The starting design is a nanobody modelled against a RusA-like resolvase.

Target sequence: MSPEHTLALDWTSPPLTENQRLNRWERARRVRDVRATTALWGRRIRGARRVEVILTWVVADARKRDEDNVVPTLKALCDGLVDAGVVPDDTPRYMVKRMPVVALRRGARPHMELLVRVLDVPTSDVSASMTTEANASQRKAEA

Starting nanobody: DVQLQASGGGSVQAGGSLRLSCVASQNILGNYVMGWYRQVPGSQRERVALIFDEDTYYAGSVEGRFTISRDNAKNSIYLQMNNLKPEDSAVYYCRALGDGAYWGQGTQVTVSS

Predicted structure:
């Protein structure tokens, strides 16, 4: 069973986007603030060898929104998870960063949610670890 | 539903001190990042301080003068504000972030020169 940790983010829109017009000081301040949120929150996540990270932007209308504009917010949140010691770094060995999701939920207040799922696989490939001695074994399904 | 009740605001002369309190309606301090934000009219709310477990984070403008703390038995966090400056005048809000996100009502801090 993979532990899941959810952080509700009361942001009606992403604080960092690709196309925002901010001076350098304001953008740096926002990066620090977003990063600090998960640097503190992530301290509750201990013993993980690898995590999957999903940032969802919940919206109440069907206006077109590009998920890739949310990536700067995800990056700062993930940097904070590394600061918290959840995993040693944000490379794919330790962190699976999914493309951010824009989810339409009519009637919901717009907000954002961060899901961090602890992956049960202690290394990048359990089958490879088990088969370093050229043993022909059946491959297990990965969650 | 979590409710946050902030108190302790008031008026003080520059160089003075105030202590803000925020009481949560439920036992959430062990699972939520708690903090203080402030807002001057016409501006966005800005982060002042955050706390989770033993770890704290401060805005650069308040570091060394403000101290955030918690009392789990009282479901409360505090902001001790020392060496106050007129620039610290704002409405201060308590914040809780976890599997939900909550704001408290504001408490006014006014620092006179």

Numbering runs sequentially along each chain and follows no antibody scheme. The binder's CDR2 lies against a helix, where L50, F52 and Y57 cover target A36, L40 and R44, and binder D55 pairs with target R43. CDR3 meets a strand: binder G98 forms a backbone hydrogen bond with target A8, and binder R95 a salt bridge with target D10. All structures and binding outcomes here are computed, not measured.

Each variant is compared with its parent, the best design up to that point.

## Variant 1

What does G100->K do in CDR3?

It is predicted to bind far better and becomes the parent. Like the glycine, the lysine only grazes target A8, so its own contacts do not explain the gain. Elsewhere, binder N31 gains a hydrogen bond to target R44, and the backbone of binder Y58 gains one to target R32, suggesting an indirect effect.

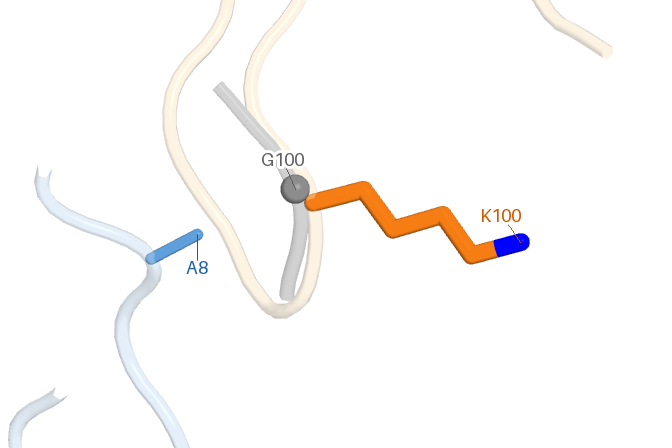
G100->K beside target A8, with the old side chain gray, the new one orange and target residues blue. These views use one predicted model apiece and draw its polar contacts as dashes; some don't hold up in repeat predictions, and the text doesn't count them.

## Variant 2

Does lengthening the neighboring acid with D99->E matter?

Predicted affinity is about the same, and the parent stays. A backbone hydrogen bond with target T6 gives way to light contact with target T6 and A8, and binder N31 loses its bond to target R44. Neither bond appears decisive.

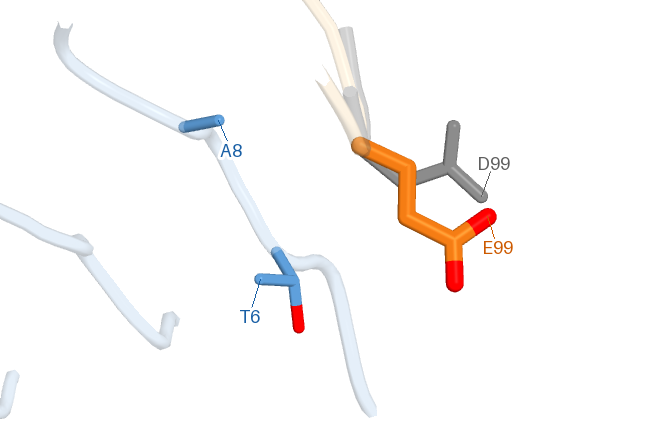
D99->E near target T6 and A8.

## Variant 3

How does F52->I fare in CDR2?

It scores far below the parent and is dropped. The phenylalanine rests against target L40, R43 and R44, whereas the isoleucine variant cannot be placed reliably. A broad ring probably covers the leucine and the arginine stems better than a branched chain.

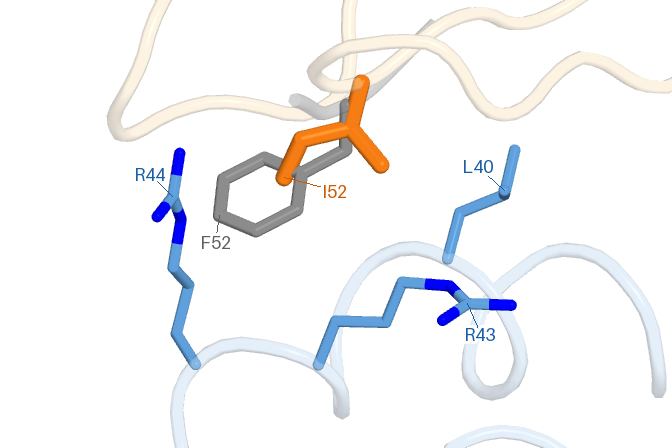
F52->I with target L40, R43 and R44.

## Variant 4

What follows from L50->V / F52->V / R95->L?

The combination is predicted to impair binding greatly, so the parent stays. The binder shifts, with V50 against target L40, while V52 keeps target R43 and R44 but loses L40. Binder L95 cannot preserve the salt bridge to target D10. Reduced coverage and lost charge pairing may both contribute.

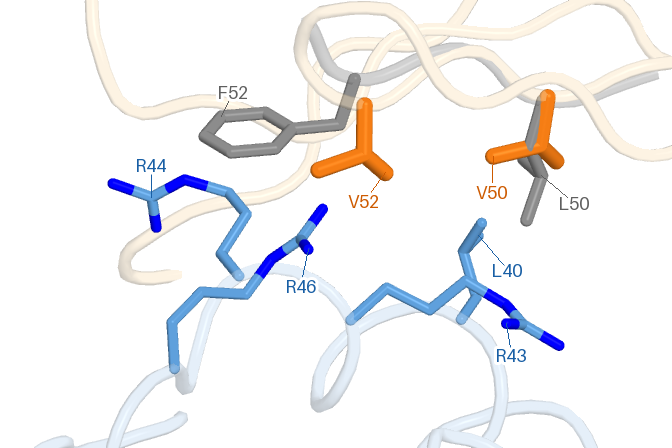
L50->V / F52->V with target L40, R43, R44 and R46, the old binder laid onto the new pose.

## Variant 5

What happens when Y57->L makes an aromatic position aliphatic?

Predicted affinity is much lower, and the replacement is discarded. The tyrosine hydrogen-bonds to target R32 and D33 while lying against R32 and A36. Leucine reaches target A36 and L40 but has neither ring nor hydroxyl, which likely suits this partly charged patch poorly.

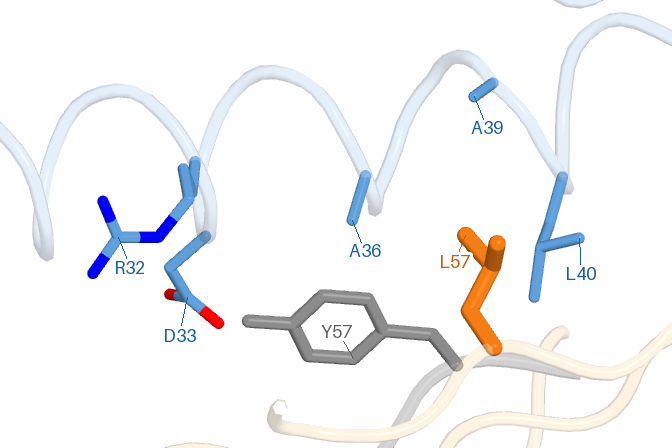
Y57->L among target R32, D33, A36, A39 and L40.

## Variant 6

What is the effect of A101->T in CDR3?

It is predicted to improve binding and is carried forward. Alanine only brushes target A8, whereas threonine hydrogen-bonds to that residue's backbone and rests against target D10. Binder L97 also settles against target L7. The larger side chain seems to fit CDR3 more closely to the strand.

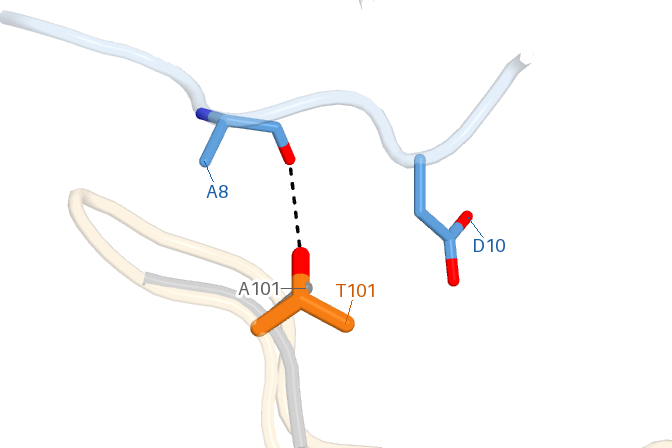
A101->T beside target A8 and D10.

## Variant 7

How does a larger ring, Y57->W, compare?

It is predicted to bind far worse and is set aside. The parent's tyrosine bonds to target D33 and contacts A36, but no dependable arrangement emerges with tryptophan. Its bulk and differently placed hydrogen-bond donor may not fit here.

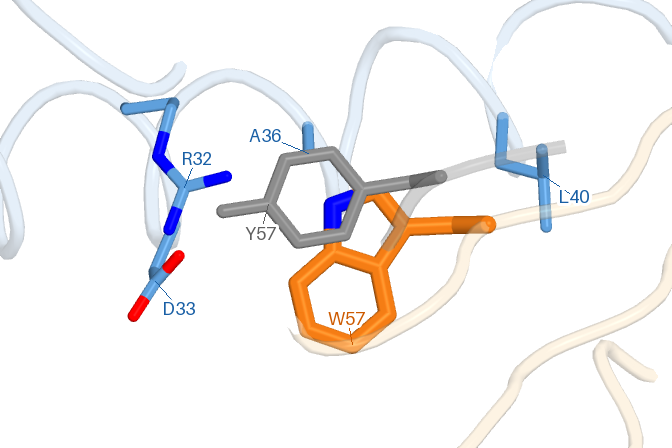
Y57->W with target R32, D33, A36 and L40.

## Variant 8

What does N31->T / L97->R / K100->Y do across CDR1 and CDR3?

It is expected to reduce affinity sharply, so the parent stands. The original residues respectively bond to target R44, lean on L7 and skim A8. The variant's placement is uncertain. Putting a charge against target L7 could be costly, but no replacement is isolated.

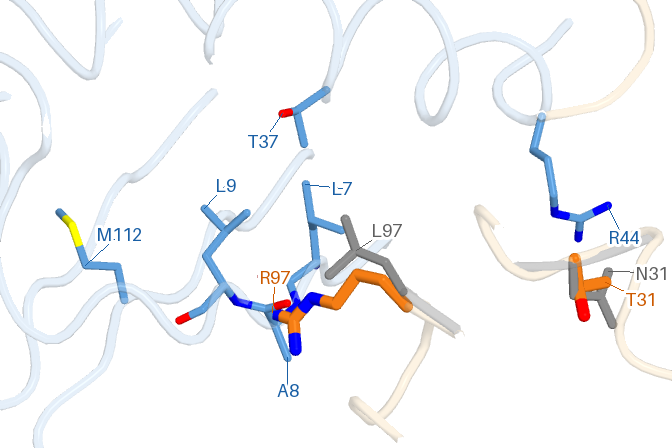
N31->T / L97->R laid onto the parent's pose, with target L7, A8, L9, T37, R44 and M112.

## Variant 9

How does F52->V behave on its own?

It scores far below the parent and is not kept. The ring spanning target L40, R43 and R44 is gone, and the complex is no longer modelled with confidence. As with isoleucine, hydrophobic character alone seems insufficient.

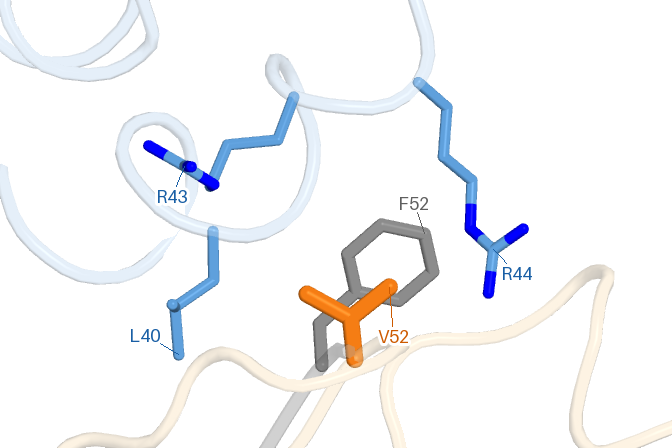
F52->V facing target L40, R43 and R44.

## Variant 10

What comes of L50->F / T56->Y / G98->P?

Predicted affinity is far lower, and the parent remains. Binder L50 and, faintly, T56 originally touch target L40, while binder G98 bonds to the backbone of target A8. The variant has no trustworthy placement. Proline lacks a backbone NH and the rings might crowd the helix, but these effects cannot be separated.

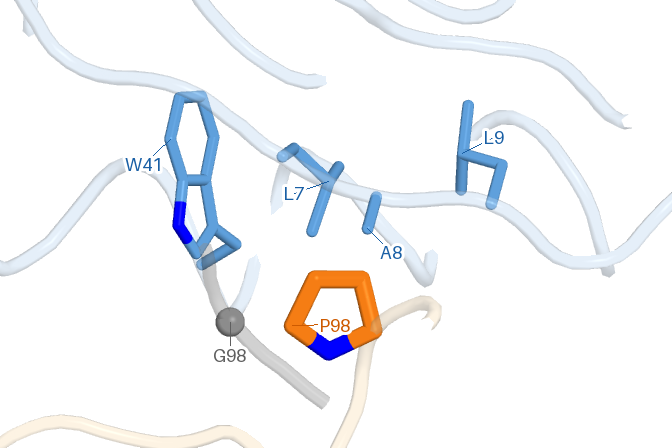
G98->P laid onto the parent's pose, with target L7, A8, L9 and W41.

## Variant 11

Does removing a CDR2 charge with E54->G make a difference?

The variant scores about level with the parent, which stays. Neither residue holds a consistent contact with the target, which may explain why the side chain is dispensable in this setting.

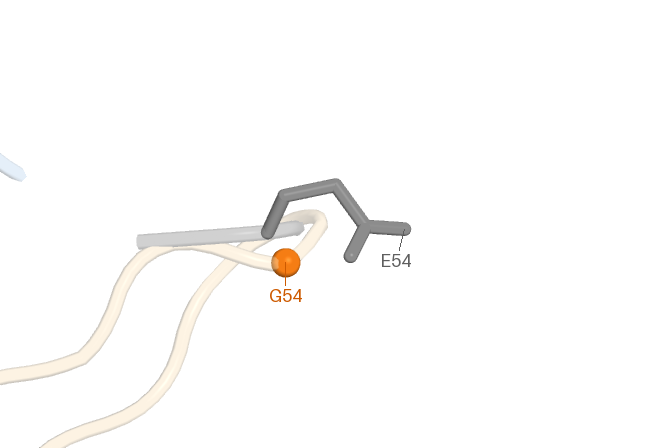
E54->G, with no target residue close enough to be drawn.

## Variant 12

What happens when K100->I trades charge for a hydrophobic side chain?

Predicted binding is essentially unchanged, and lysine is retained. Both residues merely skim target A8. The earlier gain therefore probably owes little to positive charge, and may come from replacing a flexible glycine.

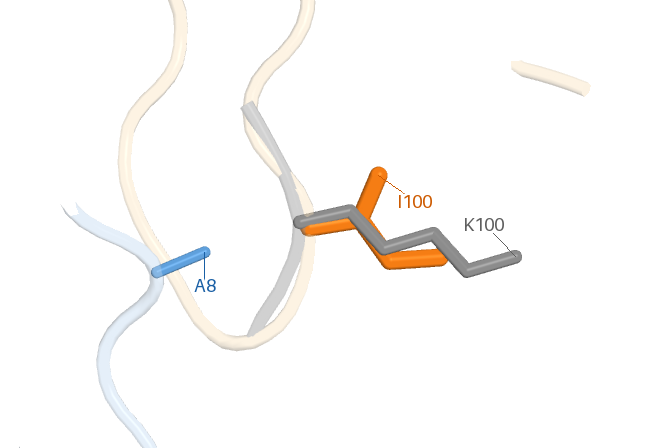
K100->I next to target A8.

## Variant 13

What does removing a hydroxyl with Y57->F do?

It is predicted to bind worse and is dropped. Phenylalanine lies against target R32 and A36 but loses the hydrogen bond to target D33. The penalty is milder than with leucine or tryptophan, suggesting that ring shape and hydroxyl both count.

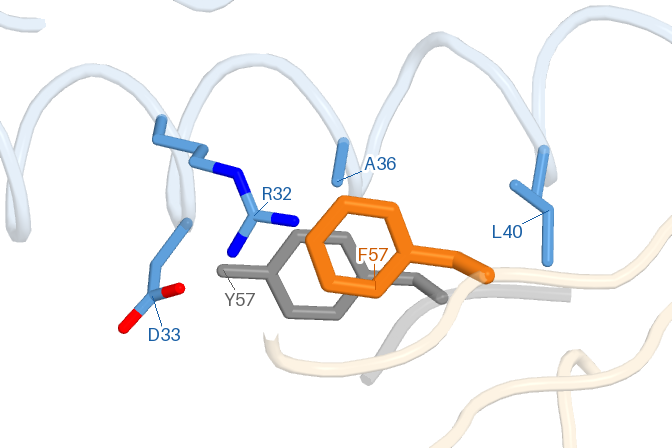
Y57->F with target R32, D33, A36 and L40.

## Variant 14

How does I51->Q in CDR2 turn out?

It is predicted to impair binding severely, so isoleucine stays. Both residues make only marginal contact with target L40, and binder R47 even gains a salt bridge to target D33. The contacts do not explain the loss; perhaps isoleucine supports the loop from within.

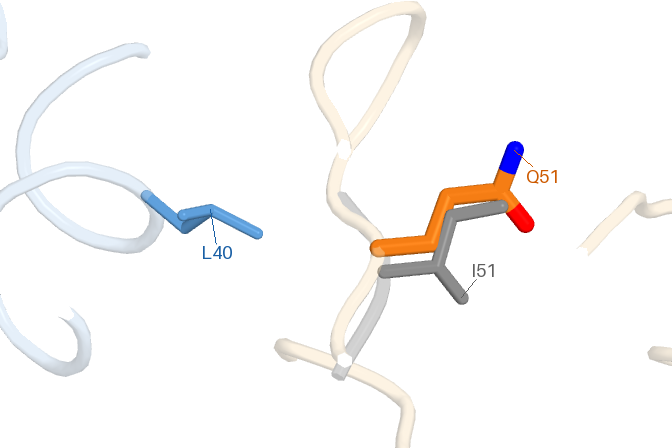
I51->Q near target L40.

## Variant 15

What results from D55->G / D99->E / T101->I?

The combination is expected to enhance affinity and becomes the parent. Binder I101 gives up threonine's hydrogen bond but lies along target A8, L9 and D10, while position 99 remains in light contact. Binder G55 loses the salt bridge to target R43, which binder D53 now touches. Binder Y57 gains a bond to target R32, and binder R95 loses its salt bridge to target D10. D99->E was neutral in an earlier parent, hinting that the other replacements matter more, but neither is isolated.

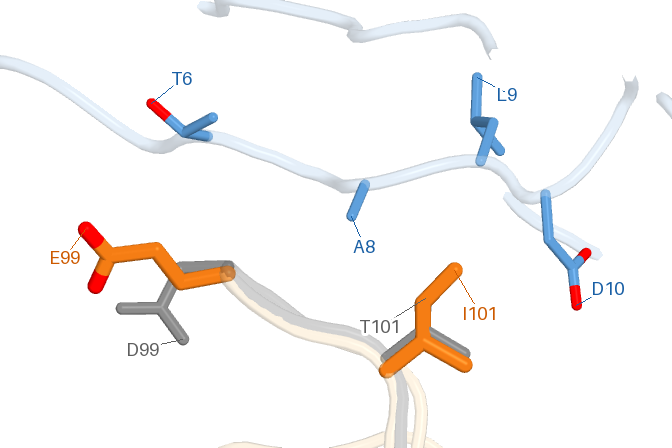
D99->E / T101->I along target T6, A8, L9 and D10.

## Variant 16

What does a positive charge from Y57->R bring?

The variant scores far below the parent and is discarded. Tyrosine bonds to target R32 and D33 and covers A36, whereas arginine yields no reliable complex. It could in principle pair with target D33, but it lacks the ring and may be repelled by target R32.

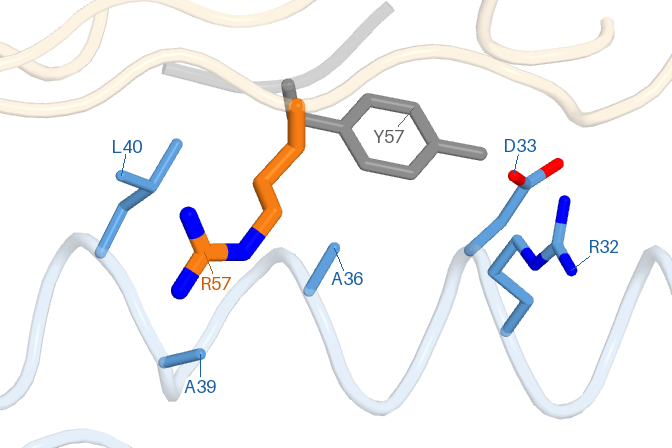
Y57->R among target R32, D33, A36, A39 and L40.

## What the target favors

The best design is variant 15, which carries D55->G / D99->E / G100->K / A101->I relative to the start. It is predicted to bind far better than the starting design, with a confidently modelled interface.

Final nanobody: DVQLQASGGGSVQAGGSLRLSCVASQNILGNYVMGWYRQVPGSQRERVALIFDEGTYYAGSVEGRFTISRDNAKNSIYLQMNNLKPEDSAVYYCRALGEKIYWGQGTQVTVSS

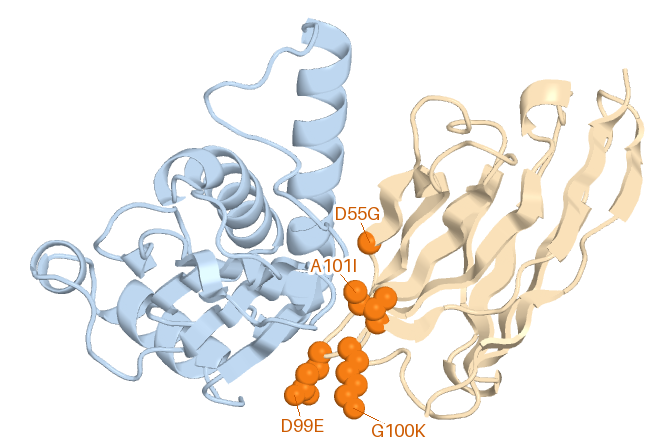
The final complex, with the target pale blue, the binder pale orange and side chains that differ from the start as orange spheres.

Along the helix, the predictions favor particular aromatics: phenylalanine at binder position 52, over target L40, R43 and R44, and tyrosine at binder position 57, bonding to target R32 and D33. Binder V33 and L50 add hydrophobic cover around target L40. Binder D53 and E54 pair with target R43 and R46 in the final model, though their individual value there is untested.

Along the strand, the favored design keeps binder L97 against target L7 and the backbone bond from binder G98 to target A8. The predictions prefer threonine or, alongside other replacements, isoleucine at binder position 101, and accept lysine or isoleucine in place of glycine at 100. They argue against small branched residues at binder position 52, glutamine at 51, and leucine, tryptophan, arginine or even phenylalanine at 57.